Interviewer: Which surface does this minibinder cover on its target, the acylphosphatase of Archaeoglobus fulgidus?

The target sequence is: MIALEIYVSGNVQGVGFRYFTRRVARELGIKGYVKNLPDGRVYIYAVGEELTLDKFLSAVKSGPPLATVRGVEVKKAEIENYESFEVAY

The 93-residue starting binder is: SKEEKMIAKIIKMLEDFLKKLQNGEEYDEDKLEDVLYGAKMFAKNFKAKDPKKDRKIKKMAKEIHDKLEAMKDKKDEFIEILKLLIKLMKLMQ

Backbone model:
């Protein structure tokens, strides 16, 4: 189990990115949350197994059909307990 | 405009999925769900010049969001939501 902070840039807000992220995370059993940042990026906090997080990152890099992902920055983070994966505000 | 092009794109995607579901054709359920949420978010952020029309768009987007959150991924629910979103997107044209 590791935790990641993920920053997604591109045309990624107002295109269903957060709901796409929630769907993928819940299918993979990843805990955490996703939110829009004021600067136009999407922020994701994700906790899961390393191999599962690799699958999650691949999906995030592709994005939902209406999005254009231009960049993904990943940082290791401290593990915090979440019961599920949710959209935050 | 960029908004007009995006509305047309979304309508085409929604209509293509609706045709597949009504004809019993195979479809990518995950992609459909992603498109439905994307279209709803586009509508939520859209600003119509007529305030009455703008309020109607926001109300429809809210109703669609609630249906999406309560949905159990059944074909009939997808068809209902697709029809609502196509109507909403056309209202925005």

Designer: It covers a helix bearing Tyr19, Phe20, Arg22 and Arg23, the preceding loop from Gly14 to Gly16, and another loop containing Pro65 and Leu66. The binder lies across them mainly with its second helix, assisted by the first and third. All the structures and binding outcomes here are computed predictions, with no experimental measurement behind them.

Interviewer: What happens in the mutant that changes binder Gly38 to Thr, in the second helix?

Designer: It is expected to reduce affinity sharply. Gly38 just grazes the target's Gly14, Val15, Gly16 and Leu66, and with threonine the binder cannot be placed reliably. There is probably too little room between those loops for a branched side chain.

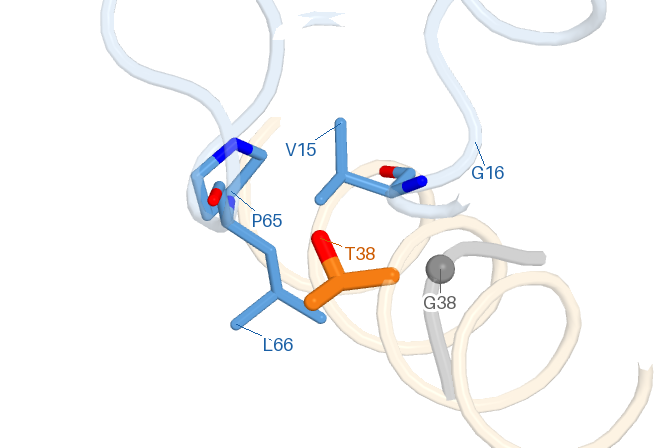
Binder Gly38 to Thr is overlaid on the earlier pose, with the old residue gray, the new one orange, and target Val15, Gly16, Pro65 and Leu66 blue. Only one of the repeated predictions is pictured each time, with dashes for its possible hydrogen bonds; the text goes by what most predictions agree on, which may be fewer bonds.

Interviewer: And Phe17 to Leu, in the binder's first helix?

Designer: A large reduction in affinity is expected. This phenylalanine has no consistent contact with the target, yet the mutant lacks a dependable binding arrangement. The contacts don't explain it, though the ring may support the binder's own fold.

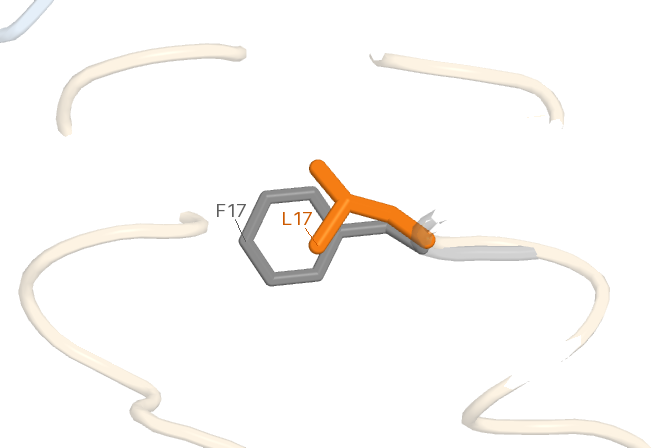
Binder Phe17 to Leu is overlaid on the earlier pose, with no target residue near enough to draw.

Interviewer: What about changing binder Asp34 to Trp and Glu69 to Gln together?

Designer: The pair is expected to reduce affinity greatly. Asp34, in the second helix, rests against target Phe20 and Pro65 and forms a salt bridge with Arg23. Glu69, in the binder's third helix, pairs with target Arg22. The mutant's placement is uncertain. Lost charges or tryptophan's bulk could be responsible, and the changes cannot be separated here.

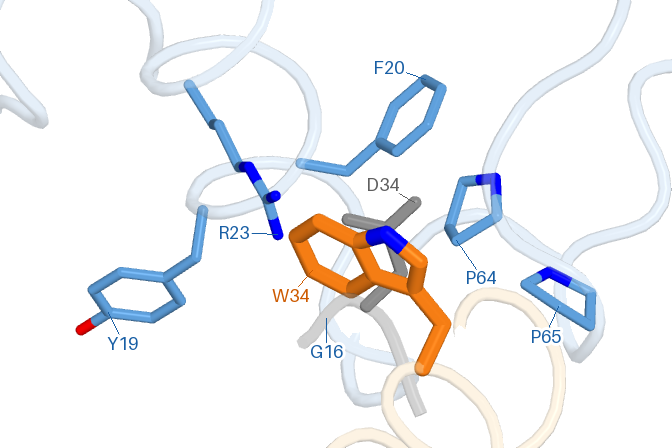
Binder Asp34 to Trp appears with target Gly16, Tyr19, Phe20, Arg23, Pro64 and Pro65.

Interviewer: Further along the binder's second helix, how does Asn45 to Asp fare?

Designer: Predicted affinity falls steeply. Asn45 only brushes target Gly14, and the mutant gives no trustworthy complex. Since the side chains are similar in size, the new charge or the lost amide hydrogen-bond donor may matter.

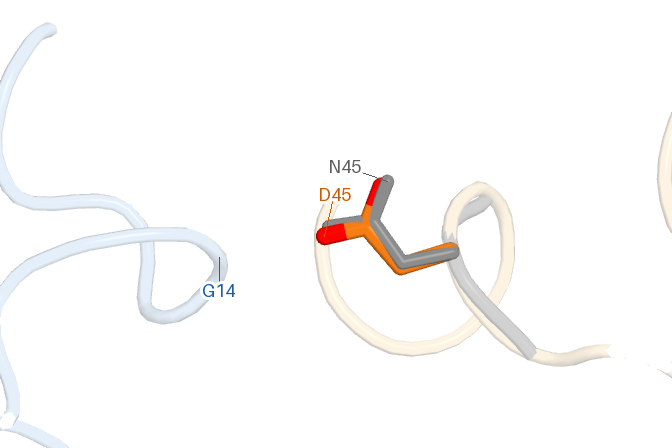
Binder Asn45 to Asp is overlaid on the earlier pose beside target Gly14.

Interviewer: What does binder Asp34 to Asn do alone?

Designer: It is expected to reduce affinity substantially. Asparagine keeps roughly the same shape but cannot form the salt bridge with target Arg23, and no clear binding mode emerges. That suggests the negative charge itself is important.

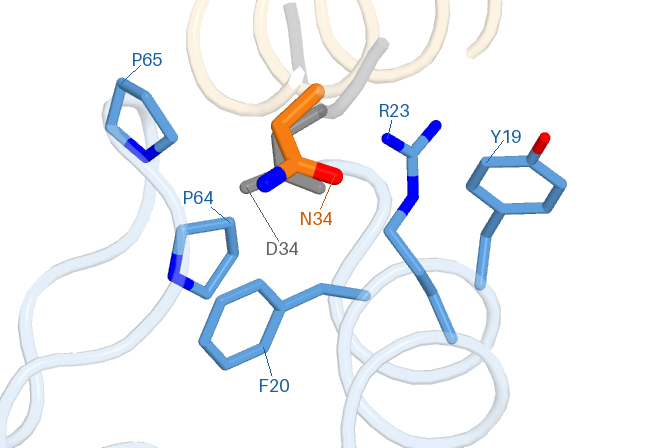
Binder Asp34 to Asn appears with target Tyr19, Phe20, Arg23, Pro64 and Pro65.

Interviewer: And Lys40 to Gln, on the same binder helix?

Designer: Expected affinity is again much reduced. Lys40 makes only glancing contact with target Tyr19, which hardly explains why the glutamine mutant cannot be positioned with confidence.

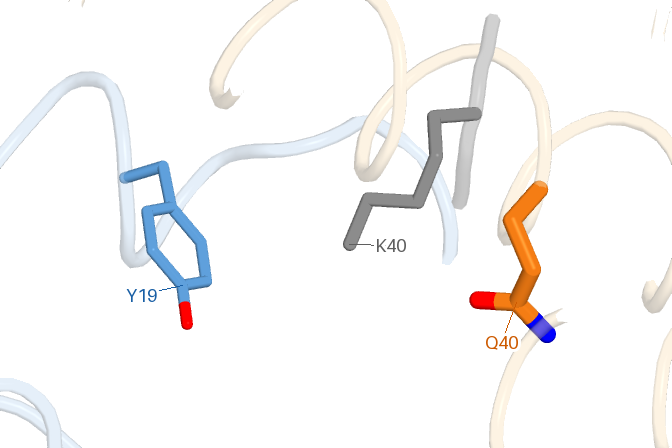
Binder Lys40 to Gln is shown beside target Tyr19.

Interviewer: Binder Tyr37 to Phe removes a hydroxyl from that helix. What follows?

Designer: The change is expected to reduce affinity markedly. The ring still lies against target Tyr19, but the hydrogen bond to Arg22 disappears. Binder Glu69 also loses its salt bridge to that arginine, while binder Asp34 and His65 part from target Phe20 and Tyr19, respectively. A new contact between binder Met13 and target Pro65 apparently cannot compensate. The hydroxyl may hold the arginine where Glu69 can reach it.

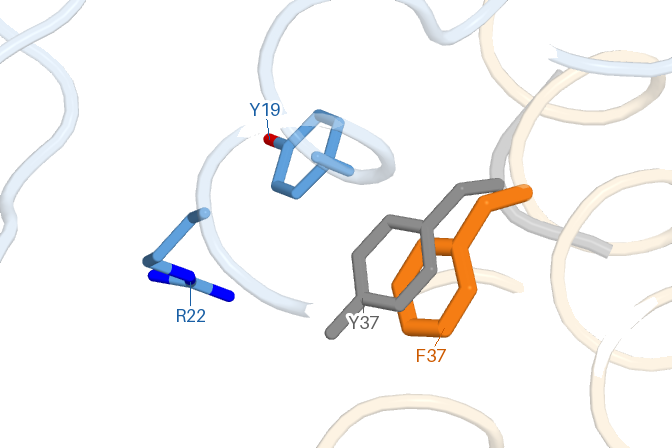
Binder Tyr37 to Phe appears with target Tyr19 and Arg22.

Interviewer: What about Lys31 to Tyr, early in the binder's second helix?

Designer: This is expected to enhance affinity, and the mutant replaces the starting design as the current lead. Both side chains touch target Pro65. Aromatic rings often stack well against proline, so tyrosine plausibly makes more of the same contact than flexible lysine does.

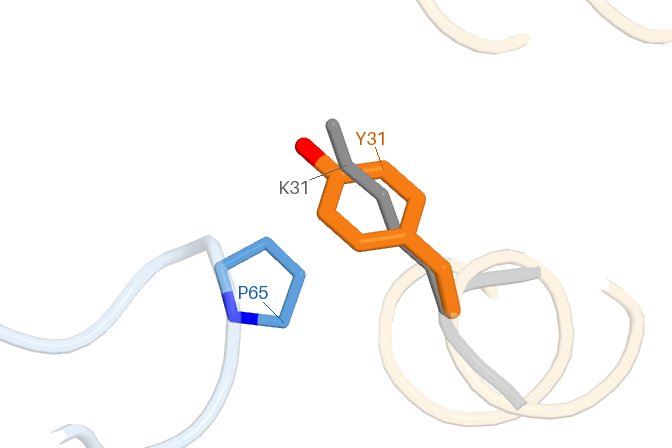
Binder Lys31 to Tyr is shown beside target Pro65.

Interviewer: With Tyr31 kept, what does binder Met41 to Asp do?

Designer: Enhanced affinity is expected, making this the current lead. Methionine lies against target Gly14 and Tyr19. Aspartate instead nestles along the target's Gly14 to Gly16 loop, hydrogen-bonds to the Gly16 backbone and forms a salt bridge with Arg18. Its second-helix neighbour, binder Phe42, gains a backbone-to-backbone hydrogen bond with target Gly14. Backbone NH groups beside an arginine probably make a good site for a carboxylate.

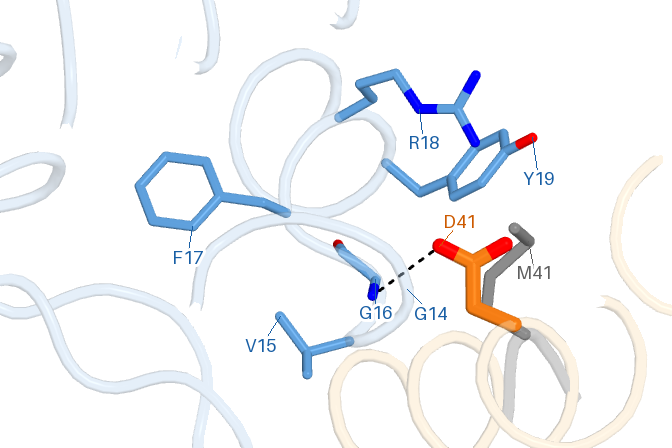
Binder Met41 to Asp appears with target Gly14, Val15, Gly16, Phe17, Arg18 and Tyr19.

Interviewer: How does the current lead respond when its Glu69 changes to Lys?

Designer: Its predicted affinity drops a long way. The salt bridge to target Arg22 is no longer possible, and the binder's position becomes uncertain. Repulsion between the positive charges is a likely contributor.

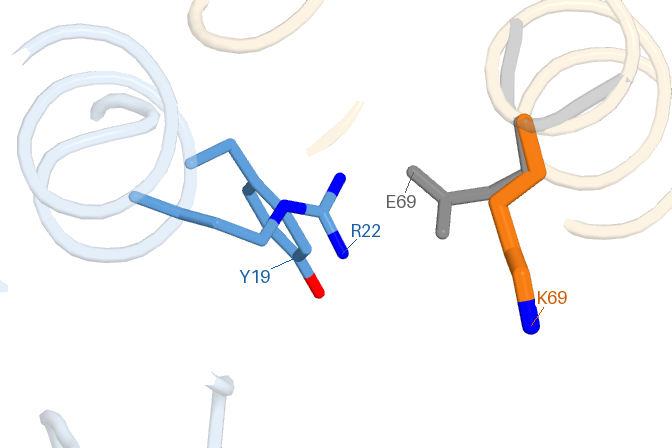
Binder Glu69 to Lys is overlaid on the earlier pose with target Tyr19 and Arg22.

Interviewer: And binder Asp34 to Ile?

Designer: That is expected to reduce affinity severely. Isoleucine touches target Phe20, Arg23, Pro64 and Pro65, but gives up aspartate's salt bridge. Binder Glu33 pairs with target Arg23 instead, and binder Val35 loses contact with target Pro65. Together with the asparagine and tryptophan mutants, this suggests that the charge belongs at position 34 and that broader packing is no substitute.

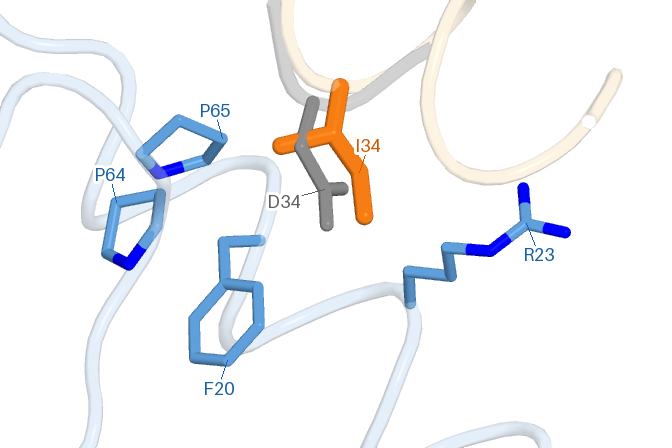
Binder Asp34 to Ile appears with target Phe20, Arg23, Pro64 and Pro65.

Interviewer: What comes of Lys40 to Tyr with Lys44 to Glu, both in the binder's second helix?

Designer: Together they are expected to enhance affinity, and both join the current lead. Tyr40 settles against target Tyr19, which lysine only skims. Binder Asp41 gains a hydrogen bond to the target's Gly14 backbone, while binder His65 loses its contact with target Tyr19. Position 44 has no persistent target contact either way, although a more negative binder may suit this arginine-rich surface. Neither change can take the credit alone.

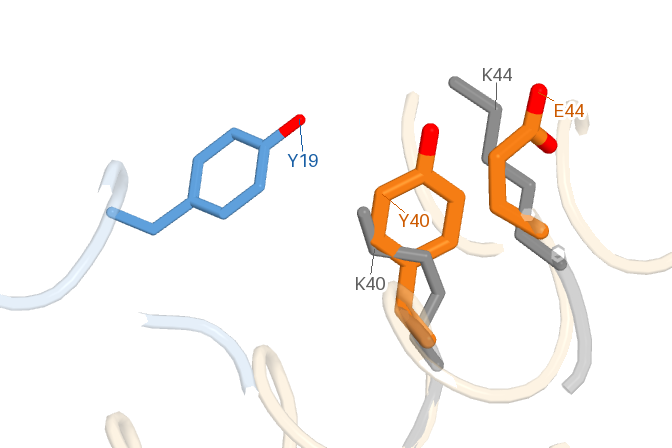
Binder Lys40 to Tyr and Lys44 to Glu are shown with target Tyr19.

Interviewer: What if binder Asp41 now changes back to Met?

Designer: The reversal is expected to reduce affinity strongly. In the current lead, Asp41 hydrogen-bonds to the backbone of target Gly14, Val15 and Gly16 and pairs with Arg18. Methionine can replace none of those bonds, and the modelled complex becomes unreliable, which supports the idea that the carboxylate is an anchor.

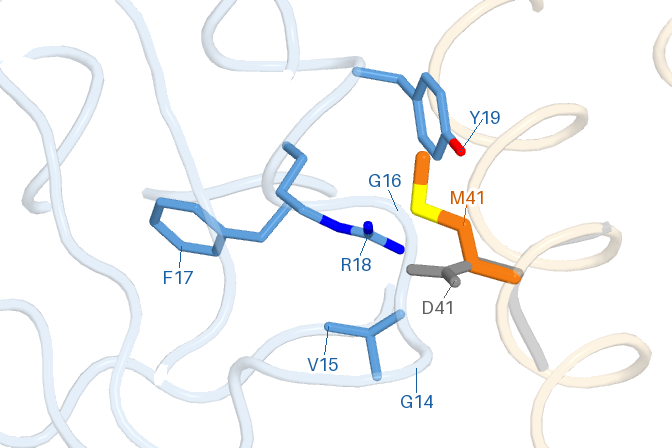
Binder Asp41 to Met is overlaid on the earlier pose with target Gly14 through Tyr19.

Interviewer: How about binder Tyr37 to Ile?

Designer: A large loss of affinity is predicted. Isoleucine keeps contact with target Tyr19 but cannot hydrogen-bond to Arg22. Binder Glu69 loses its salt bridge, as it does in the phenylalanine mutant, and binder Asp41 loses its bond to target Gly14. Both replacements point to a role for the tyrosine hydroxyl.

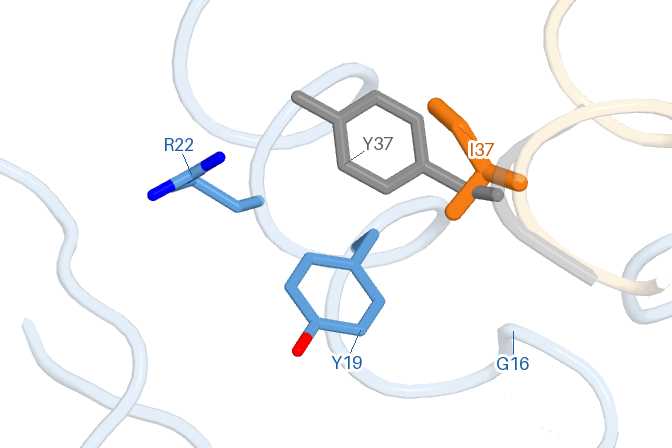
Binder Tyr37 to Ile appears with target Gly16, Tyr19 and Arg22.

Interviewer: Near the start of the binder's second helix, what does Asp30 to Arg do?

Designer: Affinity is expected to stay about the same, so the current lead stands. Aspartate pairs with target Arg23 while sitting near the like-charged Glu27. Arginine reverses this, pairing with target Glu27 while sitting near Arg23, so the trade plausibly evens out. Binder Asp41 also loses its hydrogen bond to target Gly14, with no evident net cost.

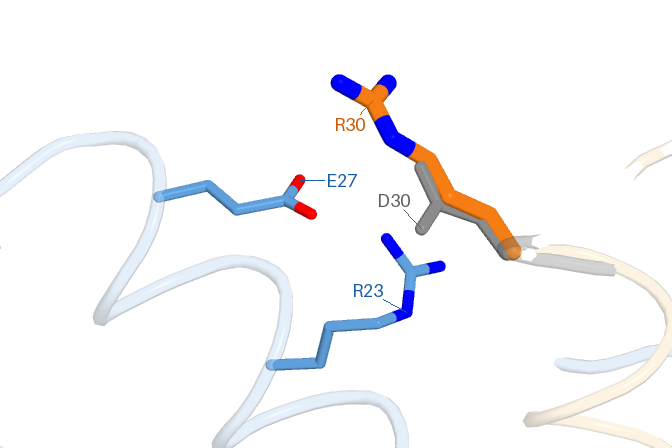
Binder Asp30 to Arg appears with target Arg23 and Glu27.

Interviewer: And binder Asp30 to Pro combined with Tyr40 to Phe?

Designer: Predicted affinity is essentially unchanged, and neither change is kept. Proline scarcely reaches target Arg23, giving up the salt bridge but also removing the like charge near Glu27. Phe40 still lies against target Tyr19, suggesting that the ring matters more than the hydroxyl here, though the changes could offset each other.

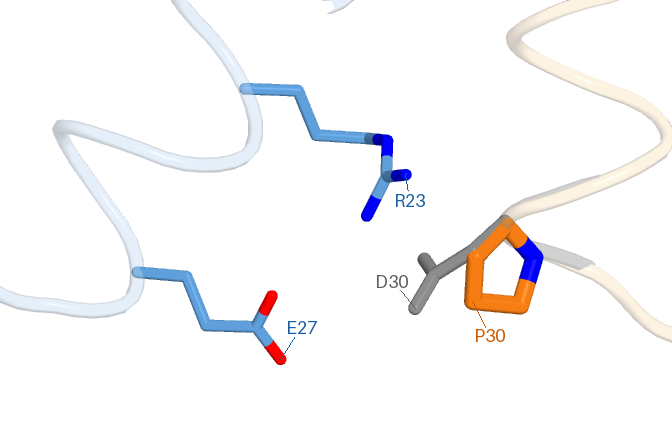
Binder Asp30 to Pro appears with target Arg23 and Glu27.

Interviewer: Which design comes out best overall?

Designer: The binder carrying Lys31 to Tyr, Lys40 to Tyr, Met41 to Asp and Lys44 to Glu. These changes are expected to enhance affinity greatly over the start, and the interface is predicted with confidence.

Its sequence is: SKEEKMIAKIIKMLEDFLKKLQNGEEYDEDYLEDVLYGAYDFAENFKAKDPKKDRKIKKMAKEIHDKLEAMKDKKDEFIEILKLLIKLMKLMQ

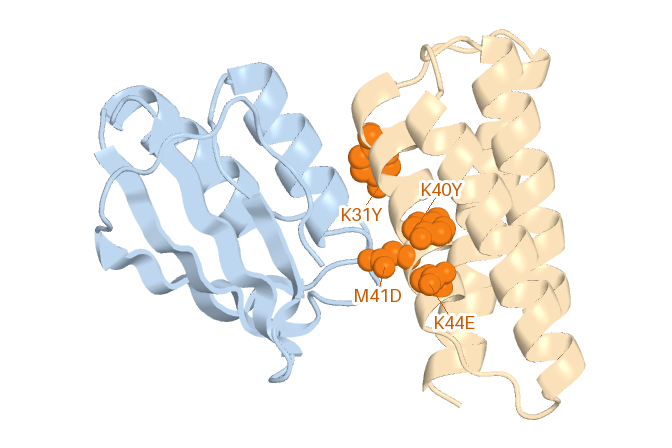
The whole final complex shows the target in pale blue, the binder in pale orange, and side chains that differ from the start as orange spheres.

Interviewer: So what does this target want from a binder?

Designer: The predictions favor acidic side chains facing its arginines: binder Asp34 at target Arg23, binder Glu69 at target Arg22, and binder Asp41 at target Arg18 and the adjoining loop backbone. They favor tyrosine at binder position 37, offering a ring to target Tyr19 and a hydroxyl to Arg22. Binder Tyr31 suits target Pro65, and an aromatic ring at binder position 40 appears to suit target Tyr19, at least with binder Glu44 present. Binder position 30 seems tolerant.

On the binder, the predictions argue against neutralizing or reversing the acids at 34, 41 and 69, dropping the Tyr37 hydroxyl, or adding bulk at Gly38. They also disfavor leucine at 17, glutamine at 40 and aspartate at 45, even though the starting residues there make little or no contact with the target.